# Side-chain substitutions in a minibinder against an RlpA-like barrel protein

A site made largely of loops and short strands poses an awkward chemical problem: a binder must cover exposed nonpolar side chains while replacing the hydrogen bonds that backbone and polar groups would otherwise make with water. Here that site belonged to an RlpA-like protein double-psi beta-barrel domain-containing protein from Bdelloidea, and the binder was a 90-residue miniprotein.

Target sequence: MLFSLIVAVGYTACGTLHSRFDMVAALNAPQFDPHTPNGNPNKNSLCNRRMRVQGPSGSVDVAIVDRCPVCKTGDVDLNEAAFAKIGSTSAGRIRIRWHWL

Starting binder: DDAAAAEDPNAVPITISPRRLRRFLRVARRAARRLGRRRVRLLSHRAYREPYGGLRLRIRVRLGRRTAYVFFDYDGGPILSLQLAIEPPQ

A model of the two together, with the target as the first chain:
């Protein structure tokens, strides 16, 4: 079963407010949560760490500001503006590779 | 793959009061409005304590023709974070 692209709204796991135009993303919970201290995701050490994401239509650099609770290890859920740089937003889910910067 | 909304197997279920649930729903509705979604209908909810000590509320909602999950992290008082996960289009 597949759940779709998550658009970060309201306060993210890192405790910040973002718009759909920001170059930000959510990291899958299995990779994000081990770095959360004392149940407070706002203090997660991966917050604001940057990655380069490569997709079918190019690549984009994003900051991790959120956790994706429905994602599997390896998944990244890009904000709308970032997703548009590397693939069609109508696709919902695309194949990507990423690495930390 | 049947994990629609993954949760820690060691999470401990808790009860959330109707008053607090309504407060979280108001916040979810505000967030949905920022995405242009005006109607938010609660389908189900589950509150639990994570093994790392945090409290989490997961709600499943209808947003027009779409279904979504909203996850809140909180500490008994303030909301620390909110994540929205929308199911793909049918």

All structures were predicted, and all outcomes were computed from their interfaces rather than measured. Each variant was made from, and compared with, the current lead. At first this was the starting design, which could not be placed on the target with confidence.

## R34P + L35F

Changing two neighbours in the binder's first helix, R34P + L35F, gave a variant that ranked worse than the start. Neither design had a dependable placement, so contacts cannot explain the result. Proline lacks the amide hydrogen that a helix needs, but its effect was not separated from that of the bulkier phenylalanine.

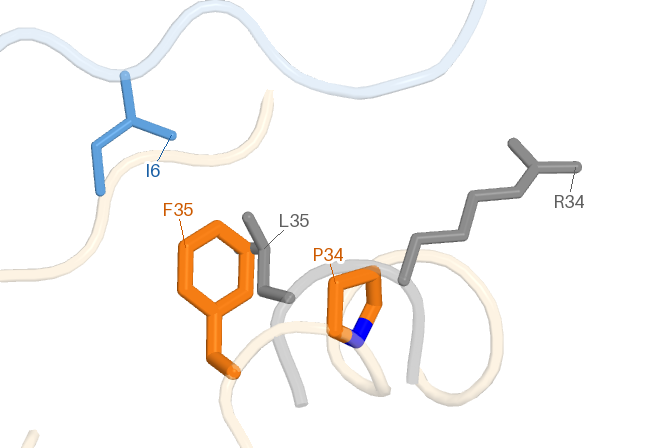
R34P + L35F near target I6, with the old binder laid onto the new pose, old side chains in gray, new ones in orange and the target in blue. The close-ups each come from a single predicted structure, whose polar contacts are dashed; some don't hold up in repeat predictions, and the text doesn't count them.

## A3K

A3K, in the binder's N-terminal loop, was inferior by the score. It replaced a methyl group with a long, positively charged side chain, but the binding mode stayed uncertain and offered no structural explanation.

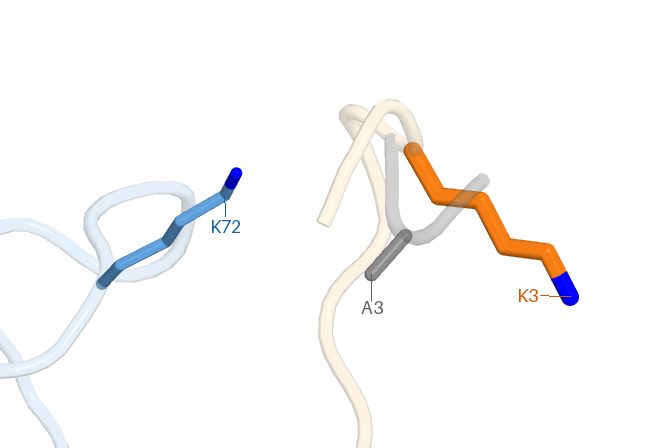
The A3K substitution, shown with target K72.

## P88I

P88I, in the loop just beyond the binder's fourth strand, ranked better and became the current lead. The complex now had a well-defined arrangement, in which binder I88 made a backbone-to-backbone hydrogen bond with target L2 and lay against target L2, F3 and S4. Isoleucine restores the backbone NH that proline lacks and favors an extended chain, so it probably helped the binder pair with the target's N-terminal strand while covering its hydrophobic side chains.

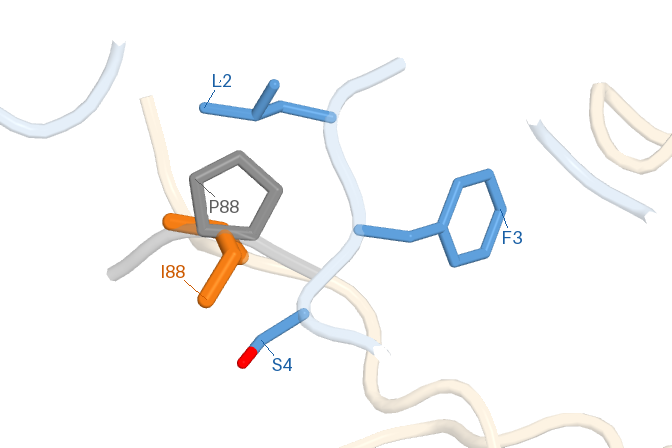
P88I beside target L2, F3 and S4.

## R56Y

In the binder's second strand, R56Y was predicted to destabilize the complex severely. The arginine had formed a salt bridge with target D33, despite lying near the like charge of target R67. With tyrosine, the binder could no longer be placed reliably, suggesting that the ion pair was worth more than any relief from repulsion.

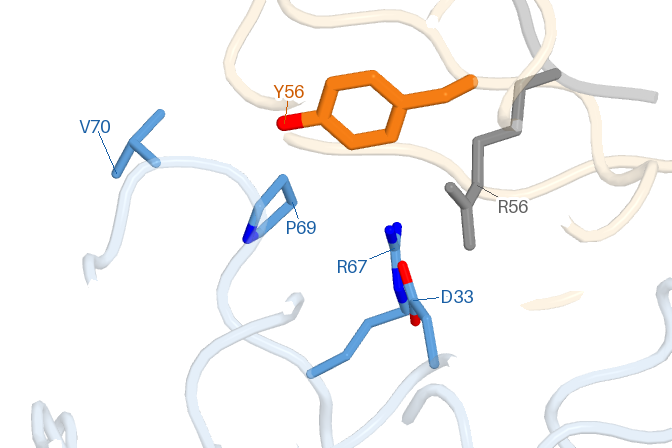
R56Y with target D33, R67, P69 and V70.

## G54T + R56E

Predicted binding was reduced by G54T + R56E, both in the second strand. Binder G54 had grazed target G39 while binder R56 paired with target D33; afterwards the placement was uncertain. Glutamate might complement target R67 but would repel the aspartate, and threonine could crowd the target loop. Either could account for the loss.

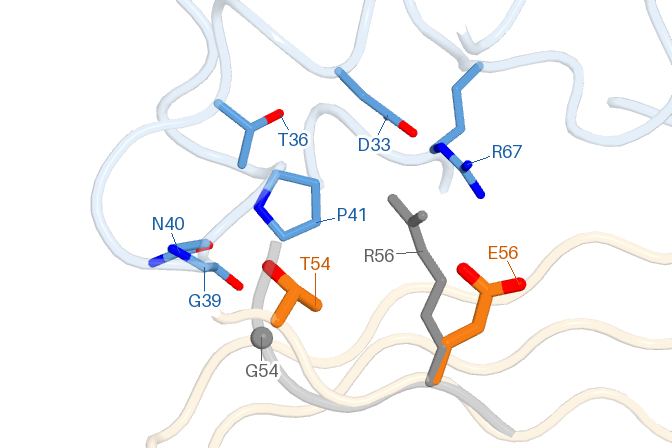
G54T + R56E laid onto the earlier design's pose, with target D33, G39, R67 and nearby residues.

## Q83G + I86K

The fourth-strand pair Q83G + I86K ranked far worse. Binder Q83 had hydrogen-bonded to target D66 and R67 and rested against target R67 and P69, while binder I86 had paired its backbone with target S4 and covered target I6. No trustworthy arrangement remained. Glycine removes the polar side chain and tends to loosen a strand, and lysine brings charge to a nonpolar contact, so both were plausible liabilities.

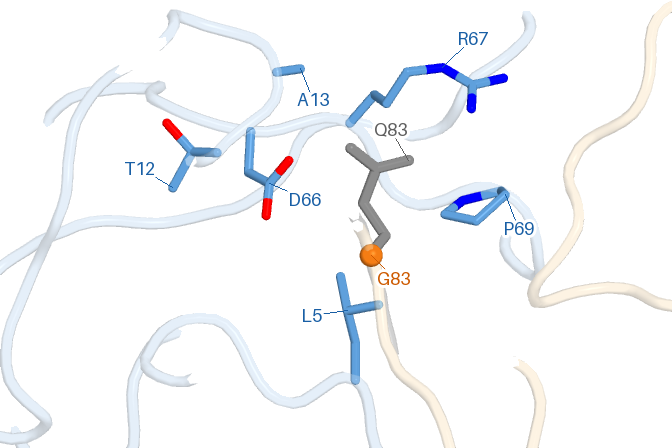
Q83G laid onto the earlier design's pose, with target residues including D66, R67 and P69.

## A85L

A85L, also in the fourth strand, was expected to hurt binding greatly. The alanine had nestled against target F3 and V70, whereas the leucine variant had no clear binding mode. Although these partners are hydrophobic, the space between them apparently suited a methyl group and could not take a branched side chain.

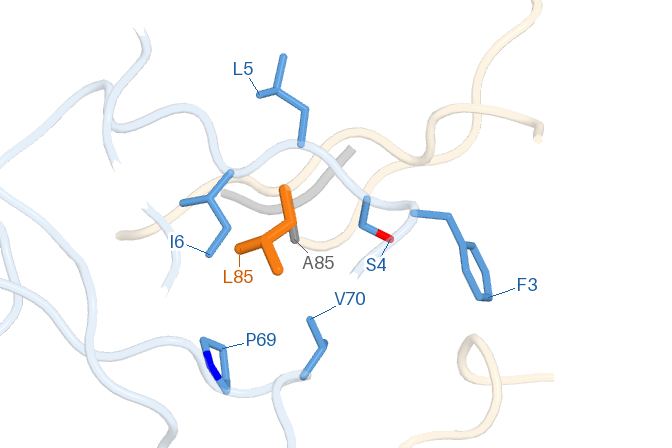
A85L among target F3, S4, L5, I6, P69 and V70.

## Y52G + L82M

Y52G + L82M was far superior by the score and became the current lead. In a binder loop, Y52 had leaned on target D33; glycine instead lightly brushed target N38 and G39. In the fourth strand, binder M82 kept the backbone hydrogen bond to target Y11 and added contact with target V9.

Elsewhere, binder T67 gained contact with target F3, and binder A85 with target L5. Binder A31 and R34 stopped packing against target V9, and binder L80 left target P41. Flexible methionine and a less bulky loop may have let the binder settle differently, but neither substitution was tested alone.

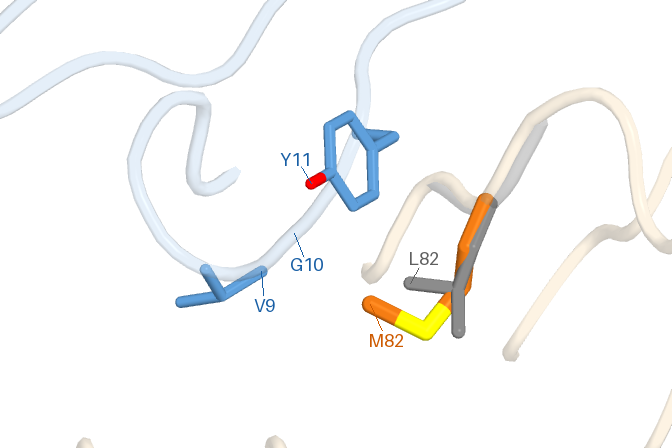
L82M beside target V9, G10 and Y11.

## I86L + E87D

With I86L + E87D, at the end of the fourth strand, predicted binding was sharply reduced. Binder I86 had engaged the backbone of target S4 and lain against target I6, and binder E87 had rested on target M1 and F3. The variant could not be positioned with confidence. Both changes look conservative, yet each lowers strand propensity, which may have weakened the pairing.

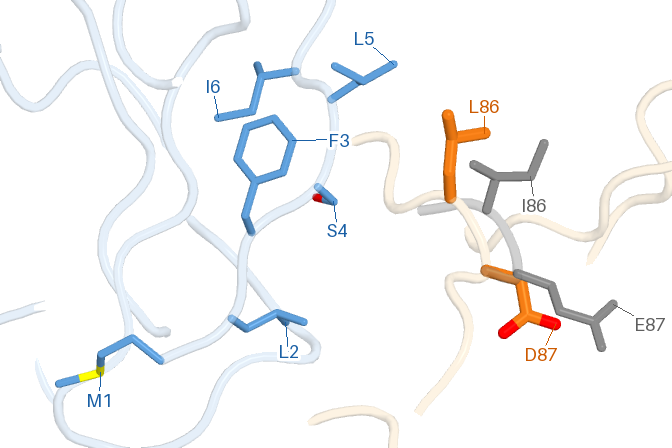
I86L + E87D along target residues M1 to I6.

## N10G + Y69H

N10G + Y69H was predicted to stabilize the complex and was carried forward as the current lead. Binder position 10, in a loop, had no persistent target contact before or after. In the third strand, histidine lay against target F3 as tyrosine had. Binder A85 picked up contact with that phenylalanine as binder T67 lost it, and binder Q83 left target L5. The smaller ring may have allowed better packing, although an indirect contribution from the glycine cannot be excluded.

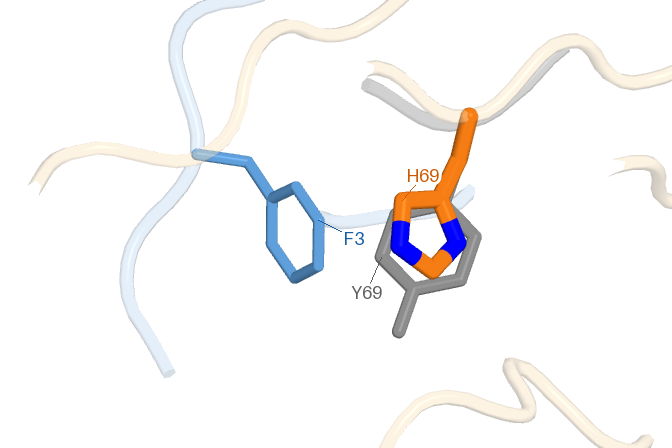
Y69H next to target F3.

## R56A

R56A ranked much worse than the current lead. Truncation removed both the salt bridge to target D33 and the charge near target R67, and left the binding mode unresolved. Since a small side chain fared poorly just as an aromatic one had, the likely requirement was arginine's positive charge and reach.

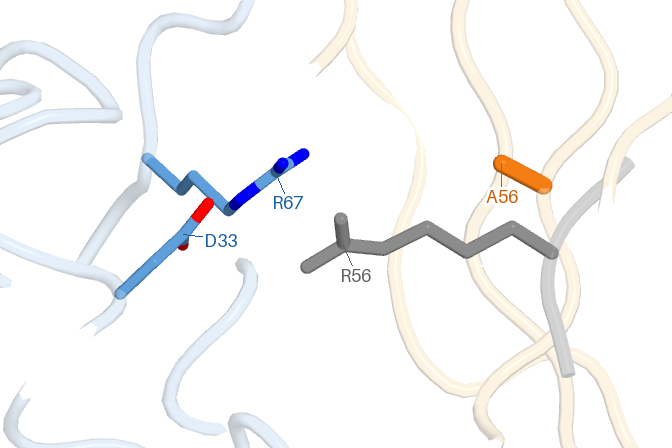
R56A with target D33 and R67.

## G54F + L80Y

The combination G54F + L80Y was markedly inferior by the score. Binder G54 had skimmed target G39, while binder L80, in the fourth strand, had contacted target N40 and made a backbone hydrogen bond to target N42. The variant had no reliable placement, perhaps because this target loop left too little room for one or both aromatic rings.

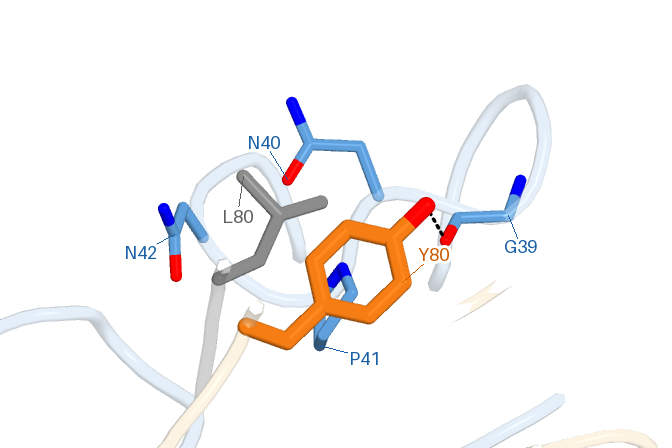
L80Y beside target G39, N40, P41 and N42.

## E87D

On its own, E87D greatly reduced predicted binding. Glutamate had lain against target M1 and F3, but aspartate made no lasting contact. Binder H69 also lost target F3, binder L35 lost target I6, and binder R34 lost its hydrogen bond to the backbone of target V9. With charge unchanged, the missing methylene probably mattered for reach or strand geometry. This substitution could have sufficed to impair I86L + E87D, leaving the effect of I86L unknown.

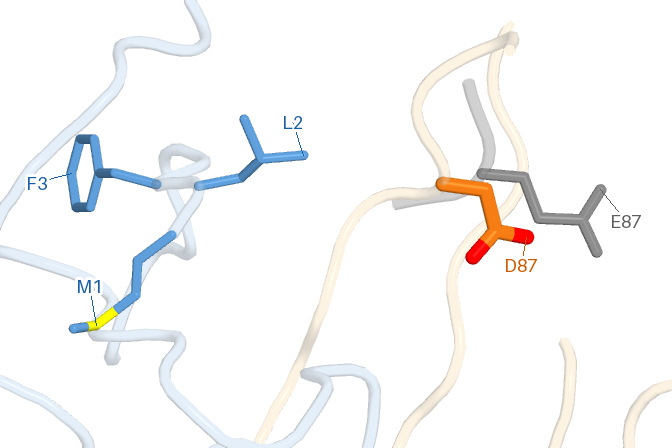
E87D with target M1, L2 and F3.

## E50L + G54A

E50L + G54A, in the binder's first and second strands, was expected to hurt substantially. Both original residues had only glancing contact with target G39, and the variant's position was uncertain. Every replacement of binder G54 had now ranked worse, consistent with a tight space, but always alongside another substitution.

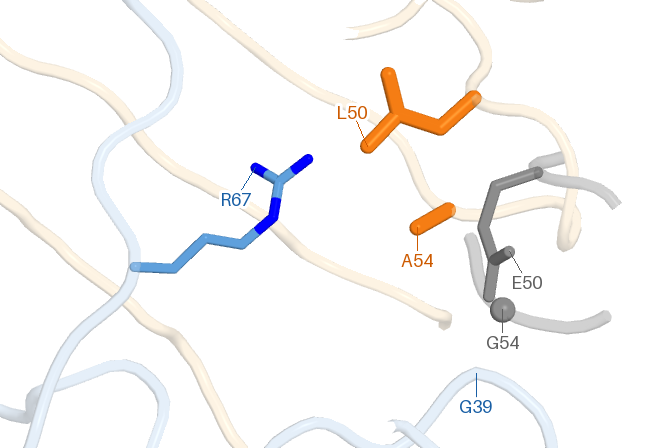
E50L + G54A with target G39 and R67.

## E50R

The charge reversal E50R ranked far worse. The glutamate's marginal contact with target G39 does little to explain why the predicted arrangement became unreliable. Since the leucine-containing variant also lacked this acid, its negative charge may have supported the arginine-rich binder's own fold.

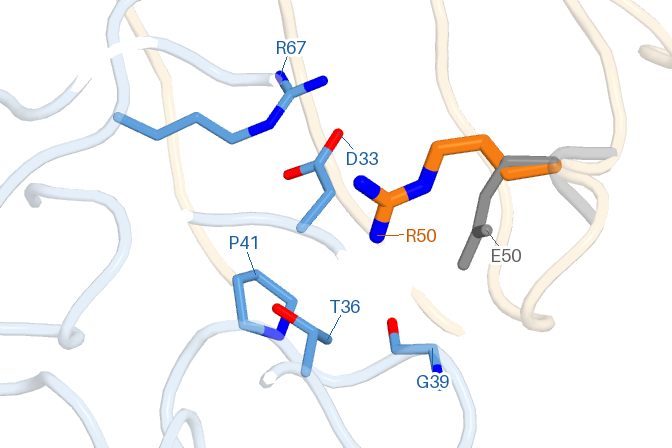
E50R laid onto the earlier design's pose, with target D33, T36, G39, P41 and R67.

## S81A + I88P

S81A + I88P was predicted to destabilize the complex strongly. Binder position 81, in the fourth strand, kept its contact with target A13. Proline at binder position 88 touched target M1 and L2 but gave up target F3, S4 and the backbone hydrogen bond to L2, while binder E87 lost target M1. The earlier gain from P88I alone points toward proline as a cause, without clearing S81A.

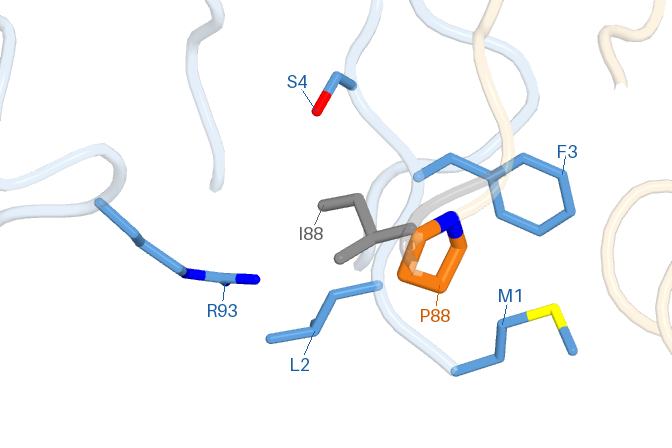
I88P with target M1, L2, F3, S4 and R93.

## S81A + E87R

By the score, S81A + E87R was far inferior. Alanine again preserved contact with target A13, but arginine only brushed target F3, where glutamate had covered both that residue and target M1. Binder L84 lost its backbone pairing with target I6, binder A85 left target L5, and binder R34 lost its hydrogen bond to target V9. The paired strands seem to have loosened, though the two substitutions' shares are unknown.

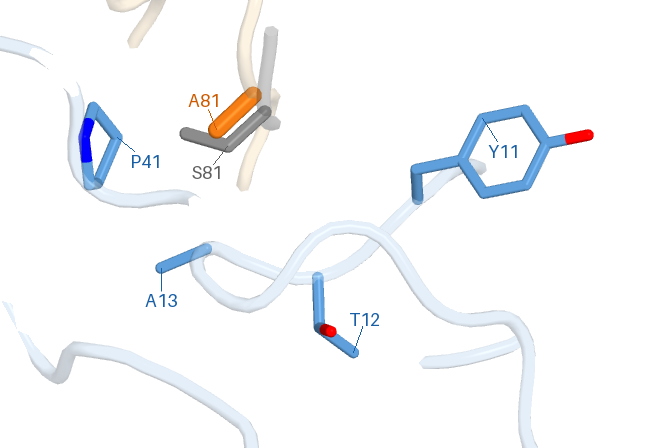
S81A with target Y11, T12, A13 and P41.

## L35A + E87Y

Predicted binding was much reduced with L35A + E87Y. From the first helix, binder L35 had covered target I6 and V9, while binder E87 had met target M1 and F3. No convincing placement survived. Alanine probably left hydrophobic surface uncovered, and tyrosine may have fitted poorly at the strand's end.

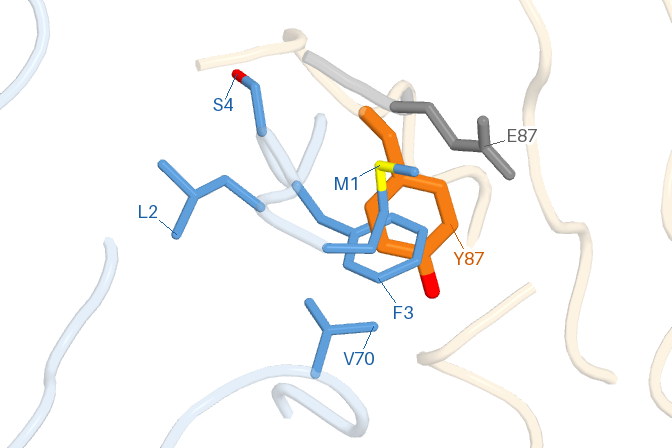
E87Y laid onto the earlier design's pose, with target M1, L2, F3, S4 and V70.

## E87P

E87P ranked far worse than the current lead. The glutamate's packing with target M1 and F3 gave way to faint contact with target L2 and F3. Binder Q83 gained a hydrogen bond to target R67, but binder H69, L84 and A85 lost their respective interactions with target F3, I6 and L5. Proline's constrained backbone probably distorted the strand beyond its own position.

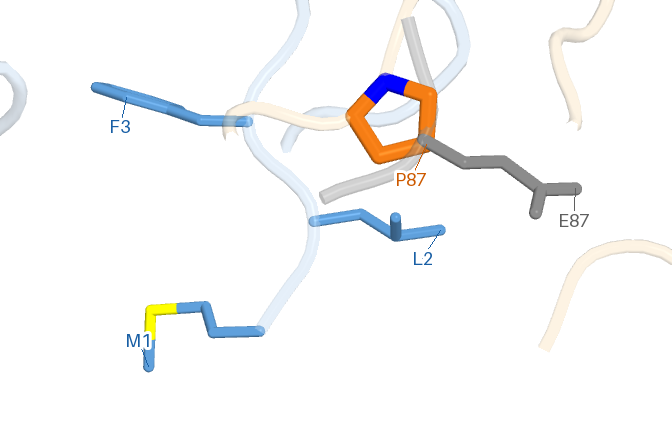
E87P beside target M1, L2 and F3.

## The design with N10G + Y52G + Y69H + L82M + P88I

The best design overall carried these five substitutions. It ranked far better than the start and had a confidently predicted interface.

Final binder: DDAAAAEDPGAVPITISPRRLRRFLRVARRAARRLGRRRVRLLSHRAYREPGGGLRLRIRVRLGRRTAHVFFDYDGGPILSMQLAIEIPQ

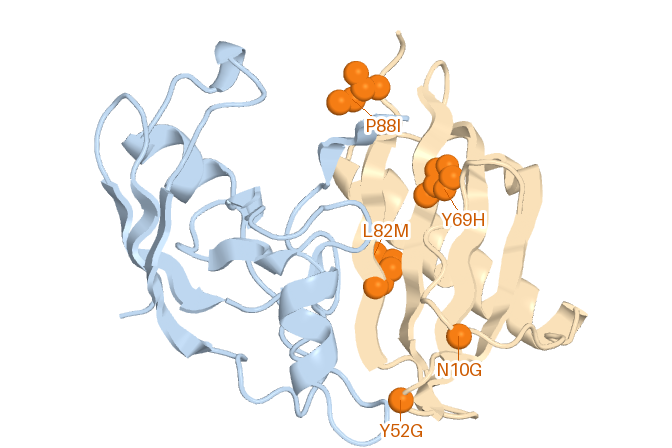
The whole final complex, with the target in pale blue, the binder in pale orange and side chains that differ from the start as orange spheres.

## What this target wants from a binder

The predictions favored an extended binder strand running along the target's N-terminal segment, with binder M82, L84, I86 and I88 pairing their backbones with target Y11, I6, S4 and L2, respectively. Side-chain shape mattered along that strand. The preferred binder residues were a small alanine at 85, isoleucine over proline at 88, and glutamate at 87, where every variant with a replacement ranked far worse.

Away from the strand, the clearest preferences were binder R56 opposite target D33 and, for less obvious reasons, binder E50. Evidence from paired substitutions also favored hydrophobic binder L35 and M82 around target V9, polar binder Q83 at target D66, binder H69 against target F3, binder L80 at target N40, and glycines at binder positions 52 and 54. In the final model, binder G52 made a backbone hydrogen bond with target G39.

The predictions argued against proline at binder position 87 or 88, extra bulk at 85, a shorter acid at 87, loss of the positive charge at 56 and, more tentatively, larger side chains facing the target loop around G39.